The binder covers a surface on a RidA family protein from Actinomycetota, where a helix lies beside a strand, bordered by loops from both ends of the chain. Every structure and binding outcome described here is a computational prediction, and none comes from an experiment.

Target sequence: MTASNEVGEIQCPGDIAGQARYILQKAERTLDSVGLSMSDVVFTRDFITTTEGYGATGAVRREVFGDHLPAATGVIVAGLLRSGALIEIEVVAHRGG

Starting sequence of the 92-residue minibinder: MHLFVKYRATSLEQPSTLNRIRNEIRREEPSISVSMSVVIRELGGGIVDVDIRLTAHDGATAREMRELFERVARKHGANVGDFRFVLDDSPS

In silico complex, binder last:
Amino acid sequence: MTASNEVGEIQCPGDIAGQARYILQKAERTLDSVGLSMSDVVFTRDFITTTEGYGATGAVRREVFGDHLPAATGVIVAGLLRSGALIEIEVVAHRGG
Amino acid sequence: MHLFVKYRATSLEQPSTLNRIRNEIRREEPSISVSMSVVIRELGGGIVDVDIRLTAHDGATAREMRELFERVARKHGANVGDFRFVLDDSPS
């Protein structure tokens, strides 16, 4: 997921932590549509084009996940497909029966 | 017995029926566990992969669970052709 809106425009340009917040808000809405919540997230993977400001995403993650922090990994990539995207986040959630 | 059901949505609006299907299966057959794994990624359109696992604790077969899933899915207006079923006779 990137910080794109409904028409494909990247929100929070130049602001990697703002993009991360937008992405995780989209993920929450998507999980809610299948009856899951952010507490069901077990793993995230970040793809970043810059390390500038990346440290601030830690506070965003704590805000979003609270006490239920998923496993996380991140990699630096040469670029992302959407113009203006600084970060893409893959979200994996699981709920047992 | 396990039944694996794979579903891929190409928009964020499509998955809402899955929660209704899950809840009704659990009401009708409390001995069937339903787990869901969801992967959200975006390459140009928002892709949501959902892996659904039905586990029978009462001897129901994978074929019986598939028939139940399809009936409940149709009841909630889902297109059954959007689901891919993988049968697995392994014990849970």

The binder's second strand pairs with the target strand around Val91 and Ala93, while its first helix meets the end of the target helix at Ser33 and Val34. Each round compares a variant with the reference, the best design so far.

How would binding shift if the binder took on serine 35 to threonine?

Prediction: It would likely weaken. Ser35, on the binder's pairing strand, rests against target Gly96, and with threonine the complex cannot be modelled reliably. Threonine usually suits strands, so its extra methyl group may simply lack room here.

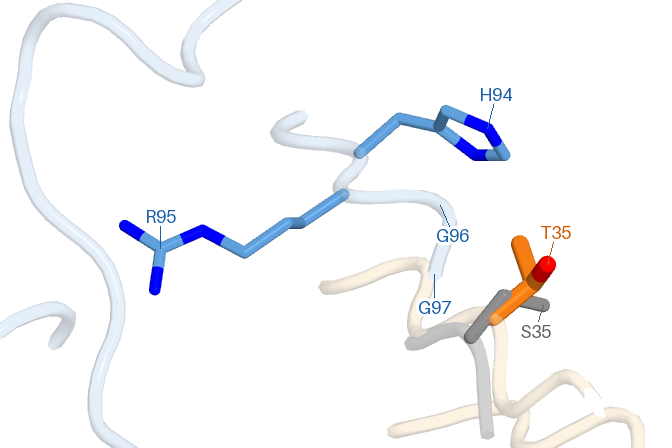
Serine 35 to threonine, with the old side chain gray, the new one orange and target His94, Arg95, Gly96 and Gly97 blue. Only one of the repeated predictions is pictured each time, with dashes for its possible hydrogen bonds; the text counts only contacts that most of the models share.

Is the binder worse than the reference after methionine 36 to isoleucine and leucine 43 to asparagine?

Prediction: No, it is expected to bind far better, and it becomes the reference. Like methionine, binder Ile36 touches target Leu36 and pairs with the backbone of target Arg95, though a hydrogen bond to target His94 drops out. In a binder loop, Asn43 grazes target Met1 and Lys26, where leucine had no lasting contact. Binder Pro15 and Asn19 gain hydrogen bonds to target Gly35. Isoleucine may steady the strand and asparagine may suit the loop, but neither mutation can be credited alone.

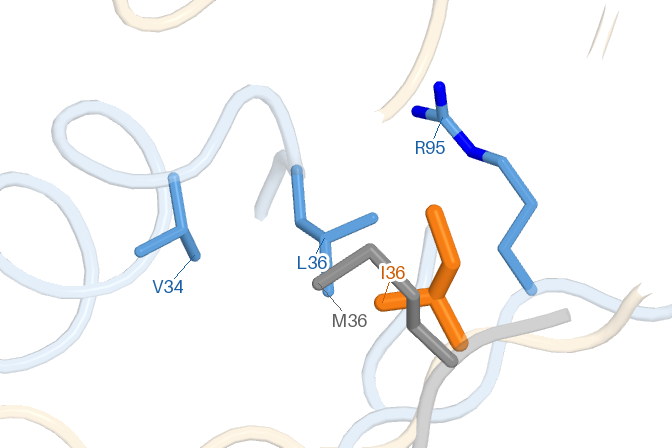
Methionine 36 to isoleucine, with target Val34, Leu36 and Arg95.

Would a variant with asparagine 19 to threonine and arginine 22 to glycine be preferred over the reference?

Prediction: No, the reference is modelled to bind far better. On the binder's first helix, Asn19 hydrogen-bonds to target Gly35 and Arg95, while Arg22 lies against that arginine and bonds to the backbone of target Gly96. The variant has no dependable placement. Both replacements tend to destabilize helices, which could compound the removal of those bonding groups.

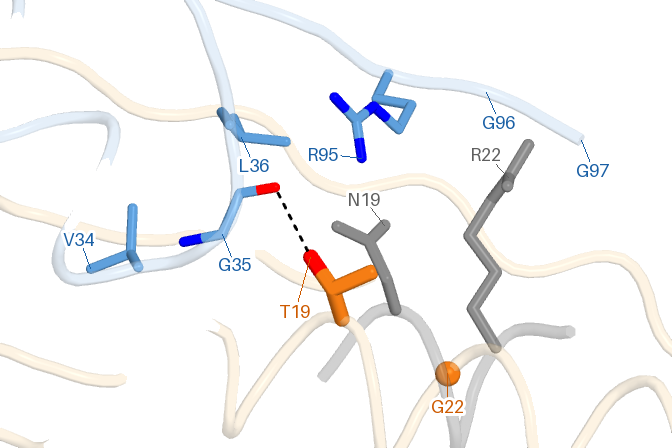
Asparagine 19 to threonine and arginine 22 to glycine, with target Gly35, Arg95 and Gly96.

What would arginine 22 to leucine do to binding?

Prediction: It would likely weaken it. Leucine gives up the arginine's contacts with target Arg95 and Gly96, and binder Pro15 and Asn19 lose their hydrogen bonds to the target, despite a few gains elsewhere. A long polar side chain may help hold this helix in position.

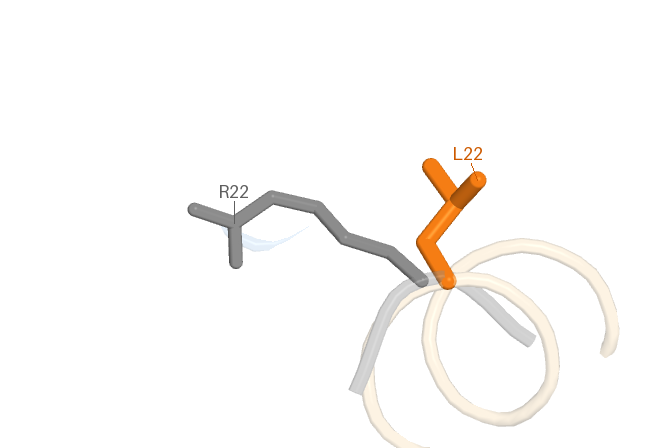
Arginine 22 to leucine, with the old binder laid onto the new pose and no target residue near enough to draw.

Does asparagine 19 to histidine leave the binder worse than the reference?

Prediction: Yes, computed binding is far worse. Histidine touches target Gly35 but reproduces neither of asparagine's hydrogen bonds. Farther away, binder Arg41 loses contacts while Glu42 gains some. The ring seems a poor substitute for the compact amide.

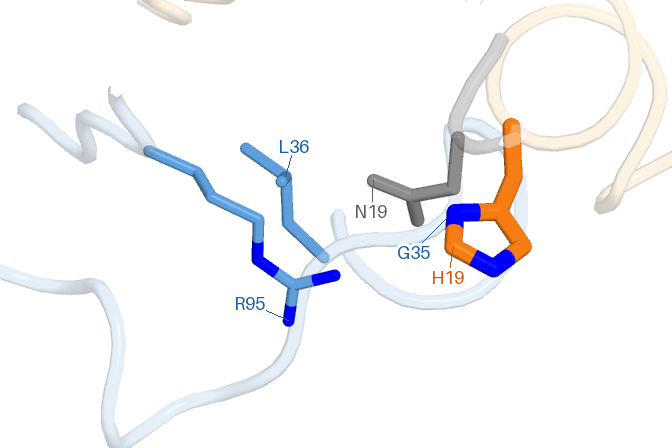
Asparagine 19 to histidine, with target Gly35, Leu36 and Arg95.

Would the proline 15 to leucine variant be preferred for engaging the target?

Prediction: Yes, it is expected to bind better, and it becomes the reference. Proline touches target Ser33 and makes a backbone bond to Gly35, whereas leucine lies against both target Ser33 and Val34. Binder Leu12 now reaches target Thr30 and Ser33, and binder Ser16 bonds to the backbone of that serine, although binder Asn19 loses its hydrogen bonds. Closer packing between the two helices plausibly outweighs that loss.

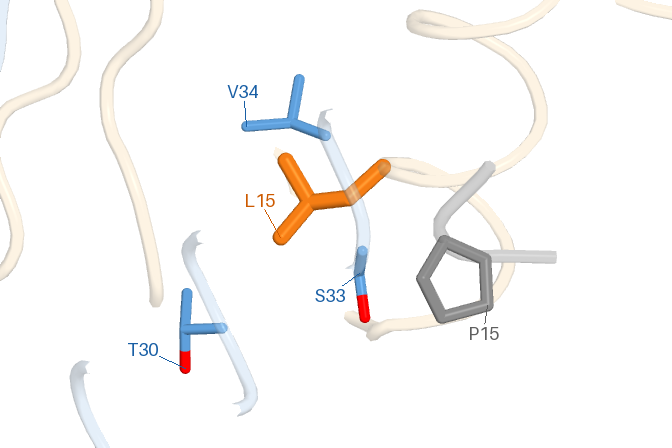
Proline 15 to leucine, with the old binder laid onto the new pose beside target Thr30, Ser33 and Val34.

How would binding respond to serine 16 to arginine?

Prediction: It would probably not shift, so serine stays. Both residues hydrogen-bond to target Ser33 through the backbone, which needs no particular side chain. Arginine's added contact with that serine brings no evident benefit.

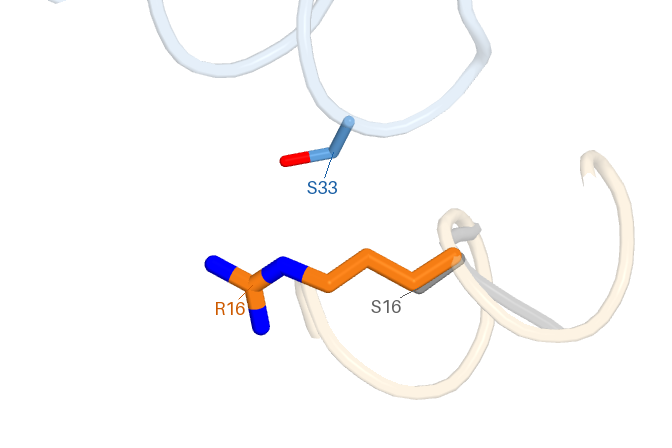
Serine 16 to arginine, with target Ser33.

Is the binder worse after asparagine 19 to valine?

Prediction: Yes, it is modelled to bind far worse, with no trustworthy arrangement on the target. In this reference, binder Asn19 simply rests against target Val34, so lost hydrogen bonds to the target cannot explain the result. Valine's branching near the backbone may fit the helix poorly.

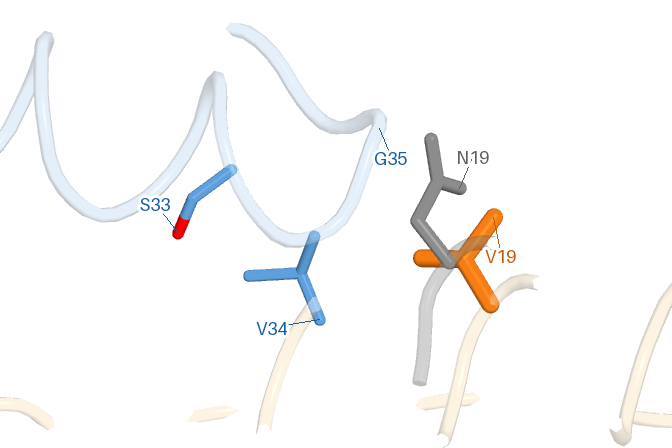
Asparagine 19 to valine, with target Ser33, Val34 and Gly35.

Would asparagine 19 to tyrosine be favored over the reference?

Prediction: No, the reference is expected to bind far better. Asparagine sits against target Val34, while the tyrosine variant cannot be placed with confidence. Since histidine and valine also fare badly, bulk alone is an unlikely cause, and the site may need asparagine's particular shape and polarity.

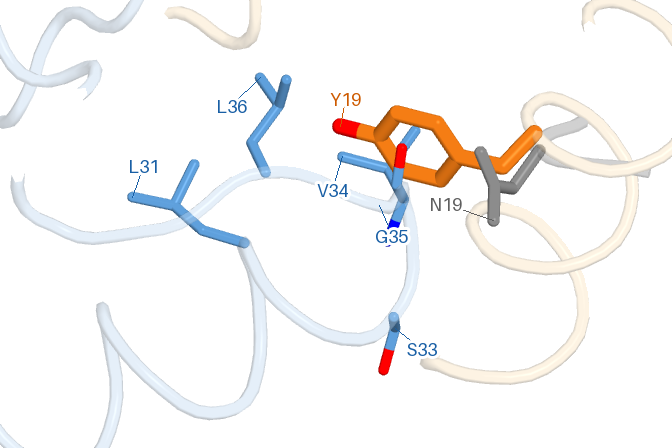
Asparagine 19 to tyrosine, with the variant laid onto the earlier pose beside target Val34, Gly35 and Leu36.

How would binding shift with serine 16 to asparagine?

Prediction: It would probably stay the same, and the reference stands. The backbone hydrogen bond to target Ser33 persists, as it does with arginine, again suggesting that this side chain matters little.

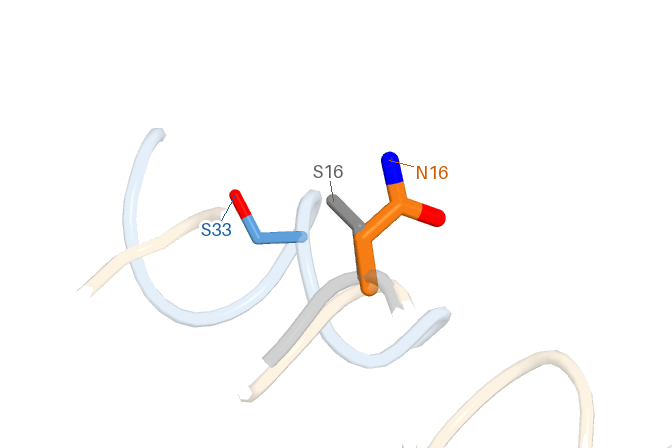
Serine 16 to asparagine, with target Ser33.

Do isoleucine 36 to glutamine and isoleucine 40 to lysine make a worse binder?

Prediction: Yes, computed binding is far worse, and no reliable complex emerges. Binder Ile36 lies against target Leu36, and binder Ile40 nestles among target Met1, Ala27, Thr30, Leu31 and Val91. Burying an amide and a charge in these largely nonpolar surroundings is probably costly, though the two effects cannot be separated.

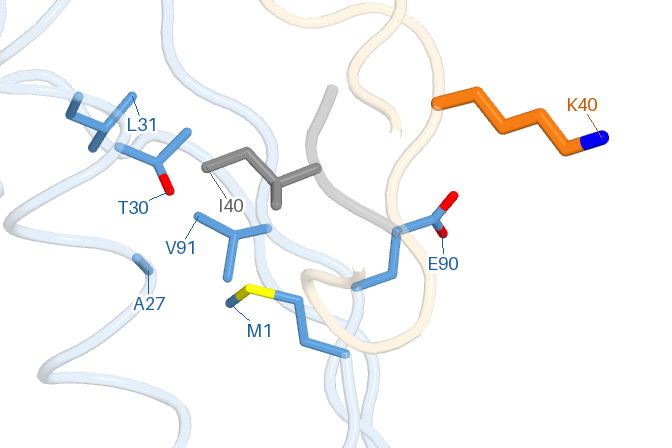
Isoleucine 40 to lysine, with the variant laid onto the earlier pose beside target Ala27, Thr30, Leu31 and Val91.

Would a variant with leucine 15 to glycine and arginine 22 to phenylalanine be preferred?

Prediction: No, the reference is modelled to bind better. Glycine only skims target Ser33 and Val34, which leucine covers. Phenylalanine brushes target Val34 without arginine's hydrogen bond to its backbone. These losses together may outweigh any relief from removing a positive charge near target Arg95.

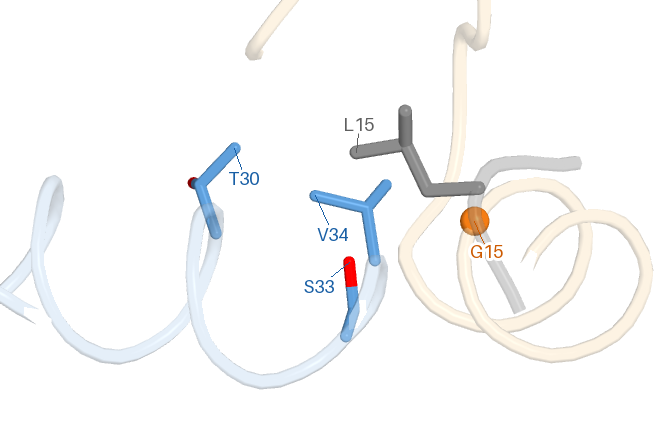
Leucine 15 to glycine, with target Thr30, Ser33 and Val34.

What would leucine 12 to glutamine do to binding?

Prediction: It would probably leave it unchanged, so leucine stays. The binder trades packing against target Thr30 and Ser33 for a hydrogen bond to that serine, apparently an even exchange.

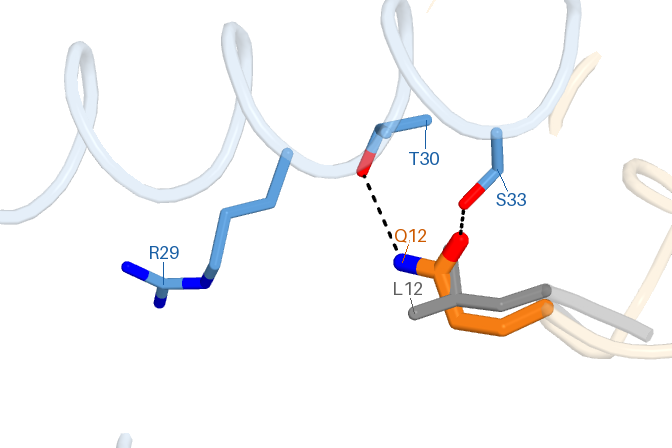
Leucine 12 to glutamine, with target Arg29, Thr30 and Ser33.

Is the binder worse than the reference after glycine 46 to leucine?

Prediction: No, it is expected to bind better, and it becomes the reference. Glycine, on the binder's third strand, has no lasting target contact, but leucine reaches target Thr30. Binder Glu42 gains a salt bridge with target Lys26, and binder Val38 shifts its packing from target Leu31 to Leu36 and Ala93. Covering more of the target helix is a plausible source of the gain.

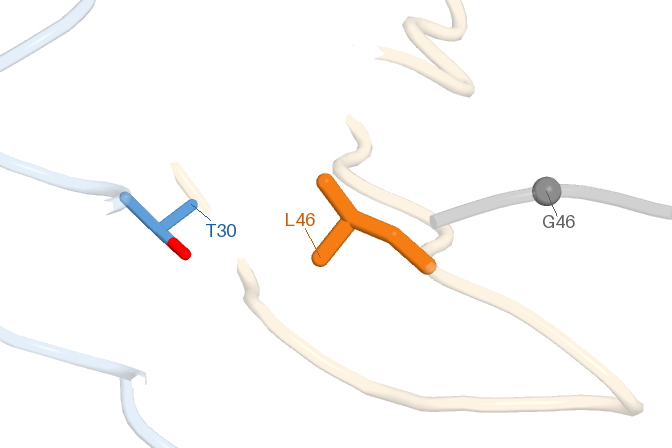
Glycine 46 to leucine, with the old binder laid onto the new pose beside target Thr30.

Would glutamate 42 to arginine with leucine 46 to threonine be preferred?

Prediction: No, the reference is computed to bind better. Binder Glu42 touches target Met1, hydrogen-bonds to Thr2 and pairs with the positive Lys26. Arginine merely grazes target Met1 and Glu88, while the binder's new threonine loses the contact with target Thr30. Either the charge reversal or the shorter side chain, or both, could be responsible.

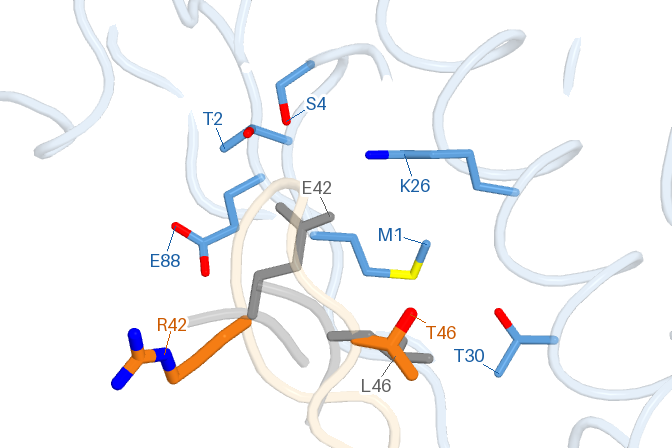
Glutamate 42 to arginine and leucine 46 to threonine, with target Met1, Thr2, Lys26, Thr30 and Glu88.

How would binding shift if the binder took on valine 72 to alanine?

Prediction: It would probably not shift, and valine stays. This position lies on the binder's second helix, where neither side chain keeps any contact with the target.

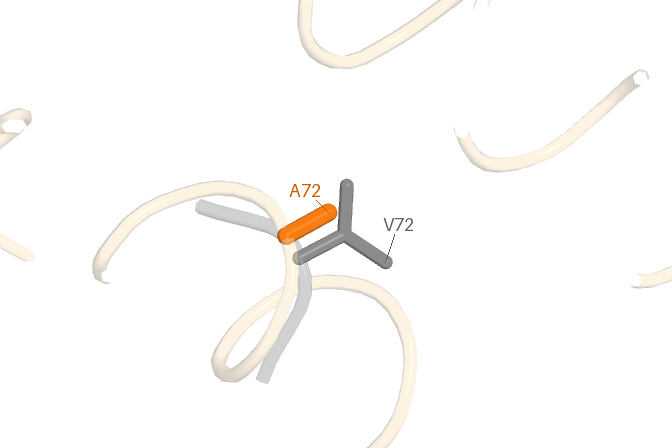
Valine 72 to alanine, with no target residue near enough to draw.

Is the binder worse after leucine 15 to methionine and arginine 41 to tyrosine?

Prediction: No, it is expected to bind about the same, and the reference stands. Methionine covers target Ser33 and Val34 as leucine does. Tyrosine gives up the salt bridge to target Glu90 and only brushes that residue and target Met1. The bridge may be dispensable, unless the two mutations offset each other.

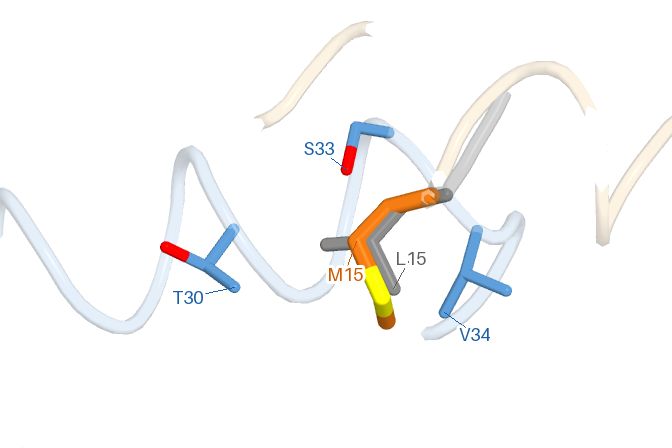
Leucine 15 to methionine, with target Thr30, Ser33 and Val34.

Would the isoleucine 40 to phenylalanine variant be preferred for engaging the target?

Prediction: No, the reference is modelled to bind far better. Phenylalanine keeps isoleucine's contacts and adds target Ala27. However, binder Val38 moves from target Leu36 and Ala93 to Leu31, and binder Val39 loses touch with target Glu90. The ring may be too large for the site, disturbing its neighbors along the strand.

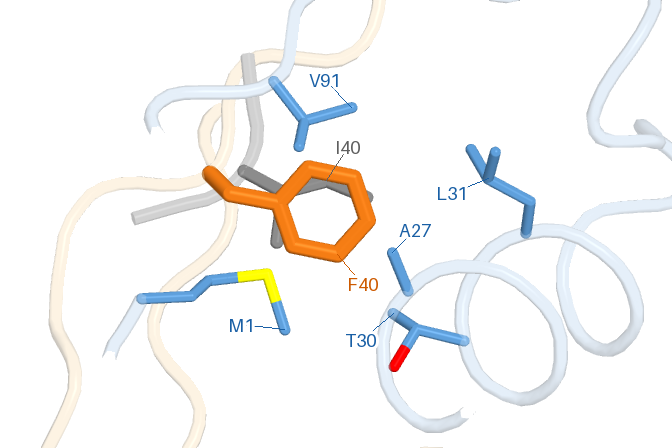
Isoleucine 40 to phenylalanine, with target Met1, Ala27, Thr30, Leu31 and Val91.

The best design overall carries proline 15 to leucine, methionine 36 to isoleucine, leucine 43 to asparagine and glycine 46 to leucine. It is predicted to bind far better than the start, with a confidently modelled interface.

Final sequence: MHLFVKYRATSLEQLSTLNRIRNEIRREEPSISVSISVVIRENGGLIVDVDIRLTAHDGATAREMRELFERVARKHGANVGDFRFVLDDSPS

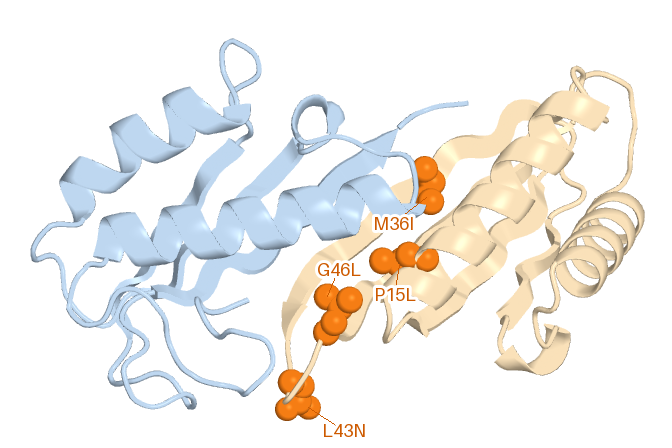
The whole final complex, with the target pale blue, the binder pale orange and the side chains that differ from the start as orange spheres.

For this target, the predictions favor a binder strand that pairs with the backbone of target Val91, Ala93 and Arg95 and presents medium-sized nonpolar side chains, here Ile36, Val38 and Ile40. They also favor covering the target helix, with leucine or perhaps methionine at binder position 15 and leucine at 46. The preferred polar residues on the binder are Asn19 and Arg22 near the end of that helix, Ser35 against target Gly96, and Glu42 facing target Thr2 and Lys26. Binder positions 12, 16 and 72, and possibly 41, tolerate the replacements tried.

The predictions argue most strongly against replacing binder Asn19, putting phenylalanine at 40, or making 36 and 40 polar together. They also disfavor threonine at 35, a nonpolar residue at 22, and a positive charge at 42 combined with a shorter side chain at 46.